User: The target is HigB-1, a bacterial toxin. Its sequence is: MIGSFKEGETGSLCRFYQYDELSGDIPMMITRQLRRKLSILAAASSERSLFQPRSNNYERLSGVLEGWSSIRINIQWRLIFRWREGVAYDVYLDPHKY

The starting design is a 91-residue minibinder: SSKEELLNEVLAEVRKLIEKQFKEGKIDYNEIYAEMMKRLKKLMKKGYTITKSQVNKLMDMANKIIAKLRGDPNADDFDDDDDDDDEVFLQ

Predicted starting complex, target first:
């Protein structure tokens, strides 16, 4: 379940999720996979359920992002969030560089 | 068919752009989308009807090319689903 977005209800990710609102902050090329991954996150009831599909590459982050988790959209983009008691908080879209 | 061949040509040109960007060390998703849209608009000006499903398929194929070039083990994660519709793409 998604409890909150890091940039709030006026942020581009929340507006994309709630209203299909397109913005320059979200590349059109990733919007289909982004919606699929947001739907998975919204439907998830436990951290274990985020291990599937395997392409999520679910991980708990470390270092400066200790206490955050991620699932992948693709090799360059991921969703980052705090997971507590079946709910994802402060969800945001991250252009993960390799 | 003629339209299918034209869509394959759009993908071929988009692939060339992706490969160029990869050799230059940067993939720019917005530039790839813009090139795709530029070519699809030319087809629409010639009277071809382009559907949302066709645009989505082209984007999925482009994403697969990017993923394979970058060595992503999940390159096939962009499989289409049954929820695609055949609405005309509105530009």
């Amino acid at each position: 379940m998604i409890g909150s977005f890091k940039e709030g209800e006026t942020g581009s990710l929340c507006r994309f999720y709630q209203y299909d609102e397109l913005s320059g902050d979200i590349p059109m090329m990733i919007t289909r996979q982004l919606r699929r991954k947001l739907s998975i996150l919204a439907a998830a009831s436990s951290e274990r359920s985020l291990f599937q599909p395997r392409s999520n590459n679910y991980e708990r982050l470390s270092g400066v992002l200790e206490g955050w988790s991620s699932i992948r959209i693709n090799i360059q983009w991921r969703l980052i969030f705090r997971w507590r008691e079946g709910v994802a908080y402060d969800v945001y879209l991250d252009p993960h560089k390799y | 068919s003629s339209k299918e061949e034209l869509l394959n040509e759009v993908l071929a040109e988009v692939r060339k752009l992706i490969e160029k960007q990869f050799k230059e060390g940067k993939i720019d998703y917005n530039e790839i989308y813009a090139e795709m849209m530029k070519r699809l608009k030319k087809l629409m000006k010639k009277g071809y009807t382009i559907t949302k499903s066709q645009v989505n398929k082209l984007m999925d194929m482009a994403n697969k090319i990017i993923a394979k070039l970058r060595g992503d083990p999940n390159a096939d994660d962009f499989d289409d689903d049954d929820d695609d519709d055949d609405e005309v793409f509105l530009q």

What is the site like?

Model: The target offers a hydrophobic helical patch at M28, M29 and I30, followed by the positively charged R32 and R36. Its S55, R72 and the loop around I75 also meet the binder, which approaches with its second and third helices and an acidic loop. All structures and outcomes here are computed, so experiments might show different effects on binding.

User: What does the first step, M36->V + D81->N, do?

Model: It gives a large predicted loss. In the starting design, binder M36 in helix 2 grazes target M29, and binder D81 in the loop forms a salt bridge with target R36. The mutations shorten one side chain and neutralize the other, but the variant has no reliable placement, and their effects cannot be separated.

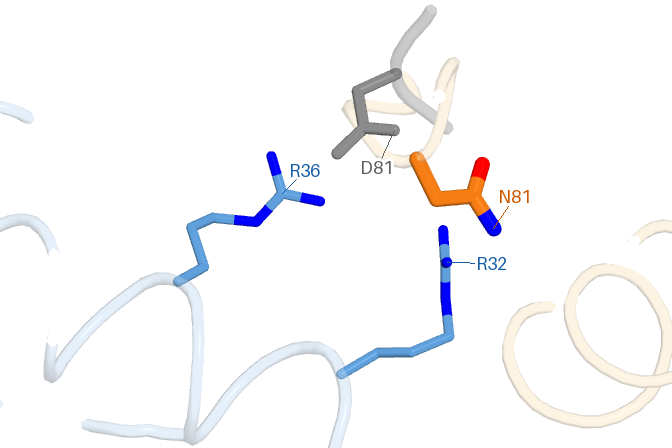
D81->N is overlaid on the earlier pose near target R32 and R36, with the old side chain gray, the new one orange and target residues blue. The close-ups each come from a single predicted structure, whose polar contacts are dashed; only those that persist from model to model count as bonds in the text.

User: And N63->M + D72->L?

Model: That ranks far lower. Binder N63 in helix 3 hydrogen-bonds to the backbone of target M29, while binder D72 pairs with target R72 and rests against target I75. Hydrophobic replacements cannot reproduce those polar bonds, which may be why no dependable complex emerges.

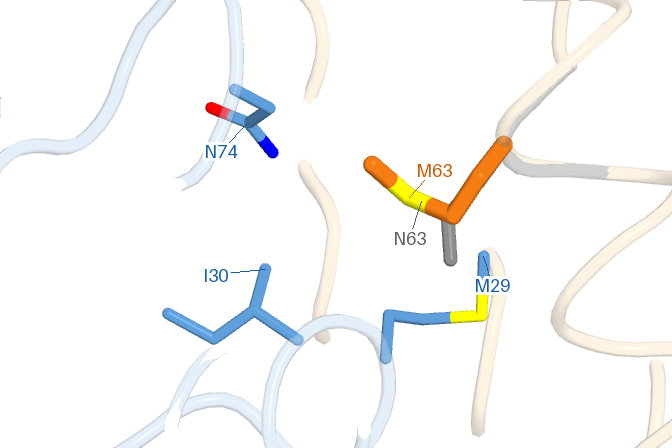
N63->M is overlaid on the earlier pose beside target M29, I30 and N74.

User: What about D72->L + N74->H?

Model: The predicted loss is again large. Leucine removes the charge facing target R72, and histidine puts a ring where binder N74 lies against target S55. The variant's position is uncertain. D72->L is a suspect, but it is never tried alone.

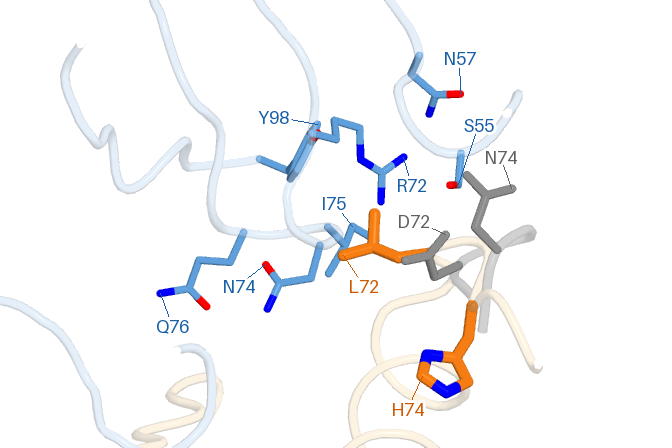
D72->L + N74->H is overlaid on the earlier pose near target S55, R72 and I75.

User: How does M59->E fare?

Model: It ranks far lower. Binder M59 in helix 3 sits against target M29, and with glutamate there the binder has no convincing placement. A likely reason is the cost of stripping water from a charge beside a nonpolar side chain.

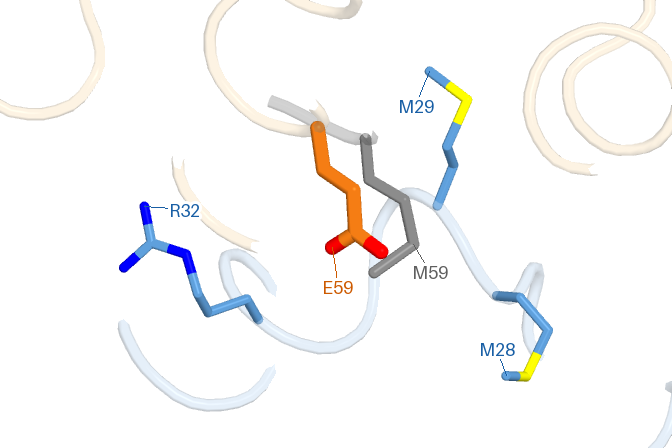
M59->E is shown with target M28, M29 and R32.

User: What happens with Y29->Q + A62->M?

Model: A large predicted loss follows. Binder Y29 in helix 2 covers target M29 and I30, and binder A62 in helix 3 just reaches target M29. Glutamine gives up the aromatic surface and methionine may crowd the patch, though the complex is too uncertain to confirm either.

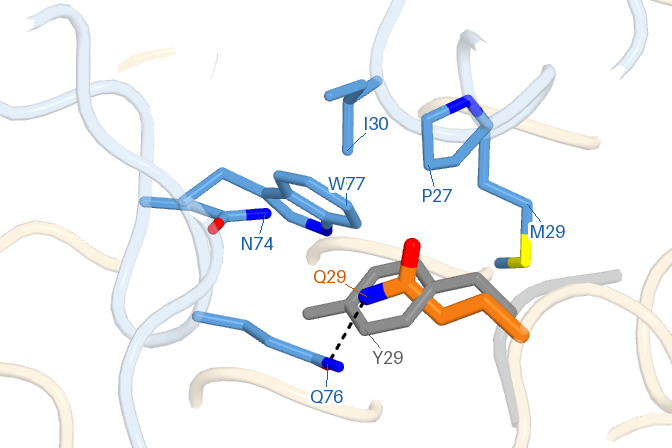
Y29->Q appears among target P27, M29, I30 and W77.

User: And N56->I + D72->A?

Model: This pair ranks far lower. Binder N56 in helix 3 leans on target R32, and isoleucine makes that position branched and nonpolar. Alanine at binder position 72 cannot pair with target R72. With no trustworthy pose, either could be responsible.

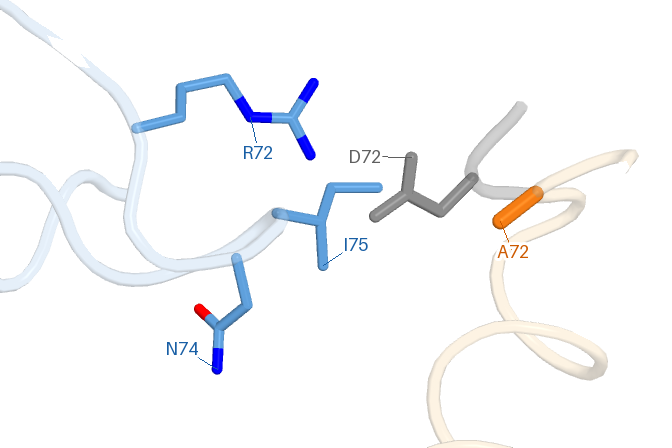
D72->A is overlaid on the earlier pose by target R72, N74 and I75.

User: What does M59->W + F78->H give?

Model: It gives a large predicted loss. Tryptophan may be too bulky for the place beside target M29, while histidine is smaller and more polar than binder F78, which lies against target Q33 and N74. The new contacts cannot be assigned reliably.

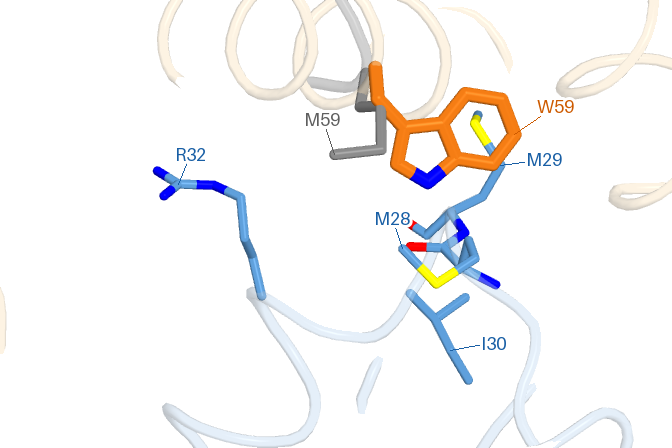
M59->W is overlaid on the earlier pose near target M28, M29, I30 and R32.

User: How about Y29->I alone?

Model: It ranks far lower, and the binder finds no clear position. Isoleucine is hydrophobic, so that property alone seems insufficient against target M29 and I30. Tyrosine's reach, flat ring or hydroxyl probably matters.

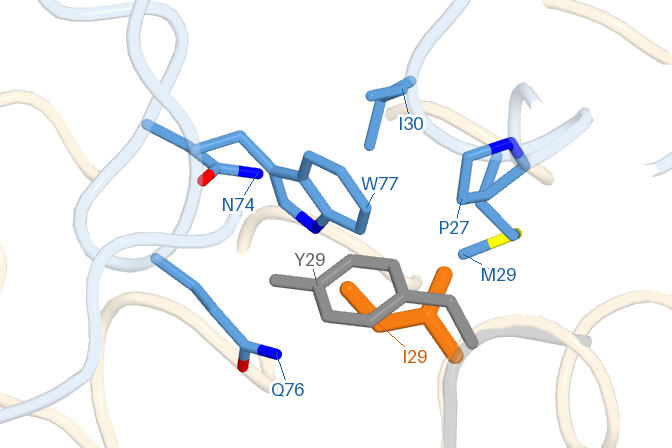
Y29->I is overlaid on the earlier pose among target M29, I30, N74 and W77.

User: And Y29->F + A62->V?

Model: Here too the predicted loss is large, so the starting design remains the incumbent, the best so far. Phenylalanine keeps the ring that meets target M29 and I30 but lacks the hydroxyl, and valine adds bulk near target M29. The placement is unresolved, and the pair cannot show that the hydroxyl is essential.

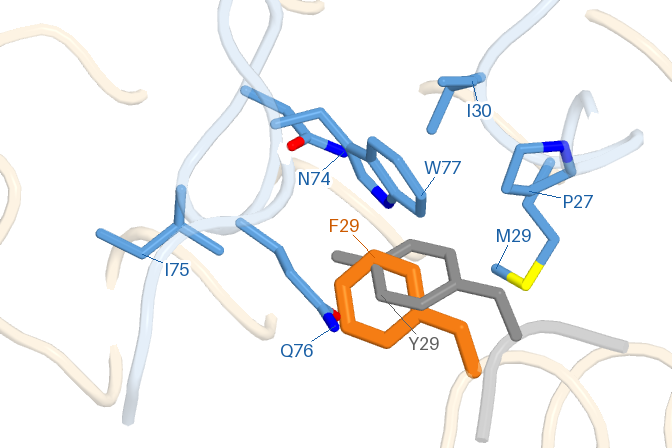
Y29->F is shown with target M29, I30, N74 and Q76.

User: What does D77->E do?

Model: It brings a predicted gain and becomes the incumbent. Binder D77 in the loop touches and hydrogen-bonds to target S55. Glutamate keeps that bond, adds one to target Q33 and forms a salt bridge with target R72. Its extra methylene plausibly supplies the reach. Binder D81 loses its bridge to target R36, so that pairing looks dispensable here.

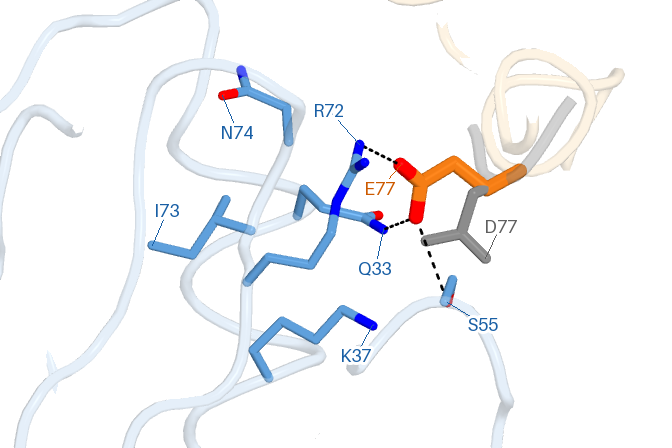
D77->E is shown with target Q33, K37, S55 and R72.

User: With E77 in place, what about I32->V?

Model: The ranking is essentially unchanged, and the incumbent keeps isoleucine. Both side chains reach target M29 from helix 2, which suggests that a slightly smaller hydrophobic residue serves about as well.

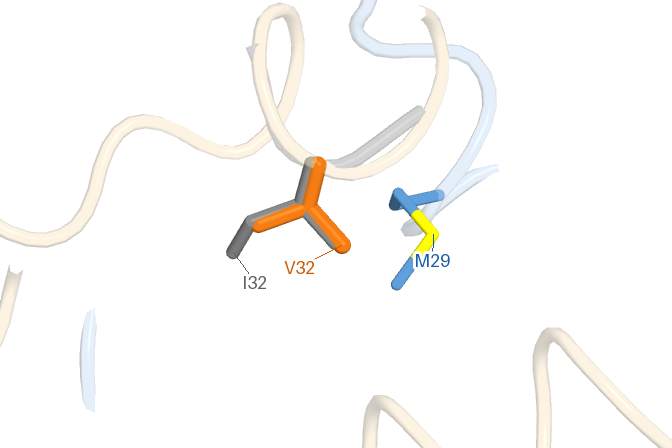
I32->V appears beside target M29.

User: And M36->L + N63->A?

Model: That ranks far lower than the incumbent. Leucine alters a marginal contact with target M29, while alanine removes the amide that bonds to its backbone. The missing amide seems the likelier cause, but the mutations come together and yield no credible pose.

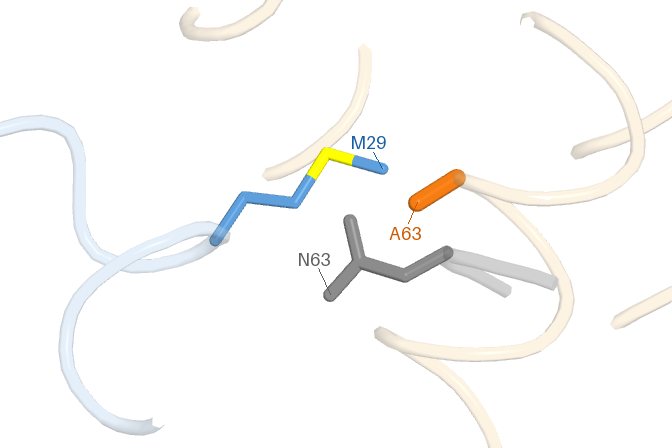
N63->A is shown next to target M29.

User: How does Y33->N fare?

Model: It is a predicted loss. Binder Y33 in helix 2 lies against target M28 and M29. Asparagine still touches both, and binder M59 gains contact with target M28, so the contacts do not explain the drop.

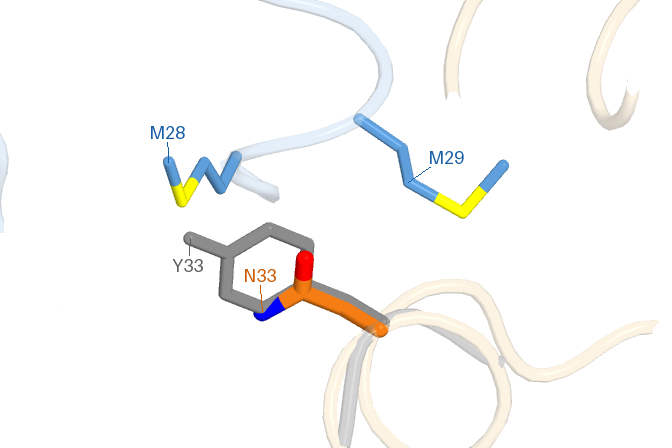
Y33->N appears with target M28 and M29.

User: What about N63->D?

Model: The predicted loss is large, with no settled placement. Aspartate is about the size of asparagine, but it is charged and its side chain cannot donate a hydrogen bond. Binder N63 probably donates to the backbone of target M29, which also fits the losses in the pairs containing methionine or alanine here.

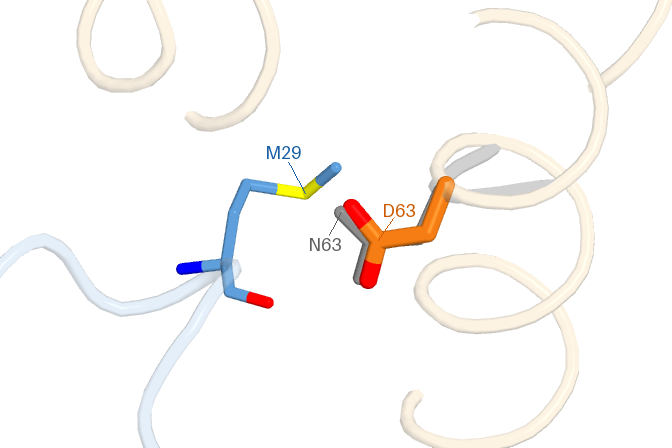
N63->D is overlaid on the earlier pose beside target M29.

User: What comes of N30->F + M59->I?

Model: It ranks higher, and both mutations join E77 in the incumbent. Binder N30 in helix 2 only brushes target P27, whereas phenylalanine spreads over target D25, I26, P27 and W77. Binder I59 preserves the hydrophobic contact with target M29.

Elsewhere, binder Y29 gains contact with target W77, and backbone hydrogen bonds link binder I27 to target Q76 and binder N56 to target R32. A salt bridge from binder D83 to target R32 disappears. The ring's fit against proline and tryptophan plausibly helps, though neither mutation is isolated.

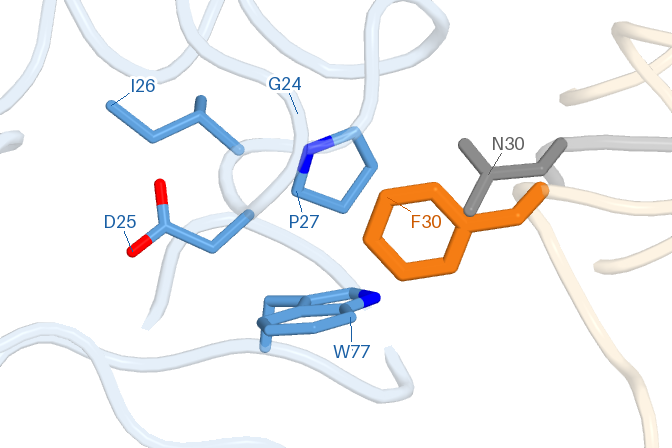
N30->F is shown with target D25, I26, P27 and W77.

User: And I27->H?

Model: It ranks about level, so the incumbent stays. Binder I27, in a loop, has a backbone hydrogen bond with target Q76, while histidine only skims that residue. The bond may therefore contribute little.

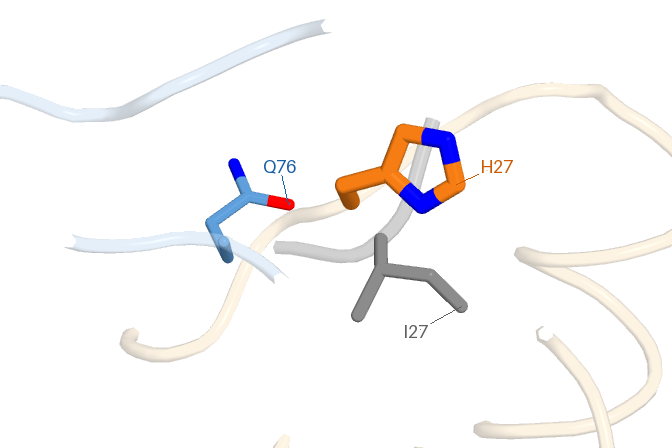
I27->H appears beside target Q76.

User: What does Y33->G + R70->H do?

Model: The result is a predicted gain, and both are carried forward. Glycine nearly gives up tyrosine's contact with target M28 and M29, while histidine in helix 3 rests on target I75 as arginine does. Binder M37 now meets target M28, binder D60 lies against target R32, and binder I66 reaches target I75. Binder N56 loses its backbone bond with target R32.

Smaller side chains may let the helices settle closer. However, asparagine at position 33 ranks lower in an earlier incumbent, so shrinking that residue is no general rule, and neither mutation can take the credit alone.

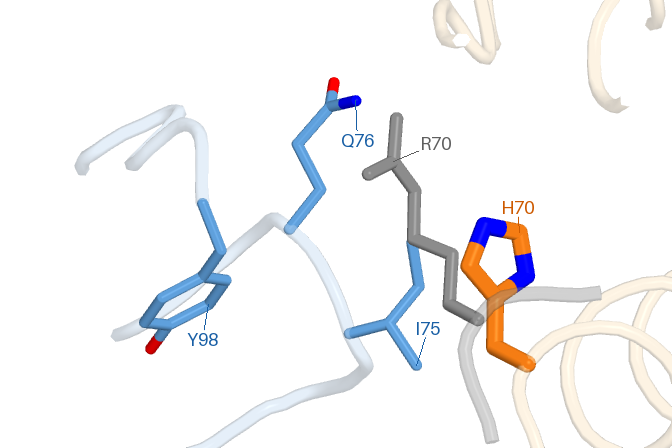
R70->H is shown with target I75, Q76 and Y98.

User: Which design is best overall?

Model: It is this incumbent, which carries N30->F + Y33->G + M59->I + R70->H + D77->E. It ranks far higher than the start and has a confidently predicted interface. Its sequence is: SSKEELLNEVLAEVRKLIEKQFKEGKIDYFEIGAEMMKRLKKLMKKGYTITKSQVNKLIDMANKIIAKLHGDPNADEFDDDDDDDDEVFLQ

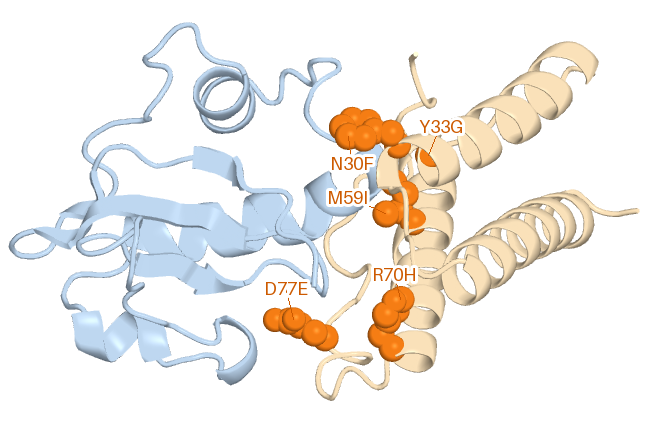
The whole final complex has the target in pale blue and the binder in pale orange, with side chains that differ from the start as orange spheres.

User: So what does this target want from a binder?

Model: The predictions favor hydrophobic cover for target M29, supplied by binder Y29, I32 and I59, with binder N63 bonding to its backbone. In the final complex, binder Y29 also hydrogen-bonds to target N74. Around that core, they favor an aromatic at binder position 30 against target P27 and W77, binder M37 against target M28, and binder I66 and H70 against target I75, although this evidence comes from paired mutations.

Acidic side chains are favored where they reach the target's positive charges. Binder D60 pairs with target R32 and binder D72 with target R72, while binder E77 ends up paired with target K37 and bonded to target S55.

The clearest things to avoid, judging from single mutations, are a negative charge at binder position 59 or 63 and isoleucine in place of binder Y29. Every pair that removes binder D72 also brings a large predicted loss, so keeping that aspartate is the safer choice.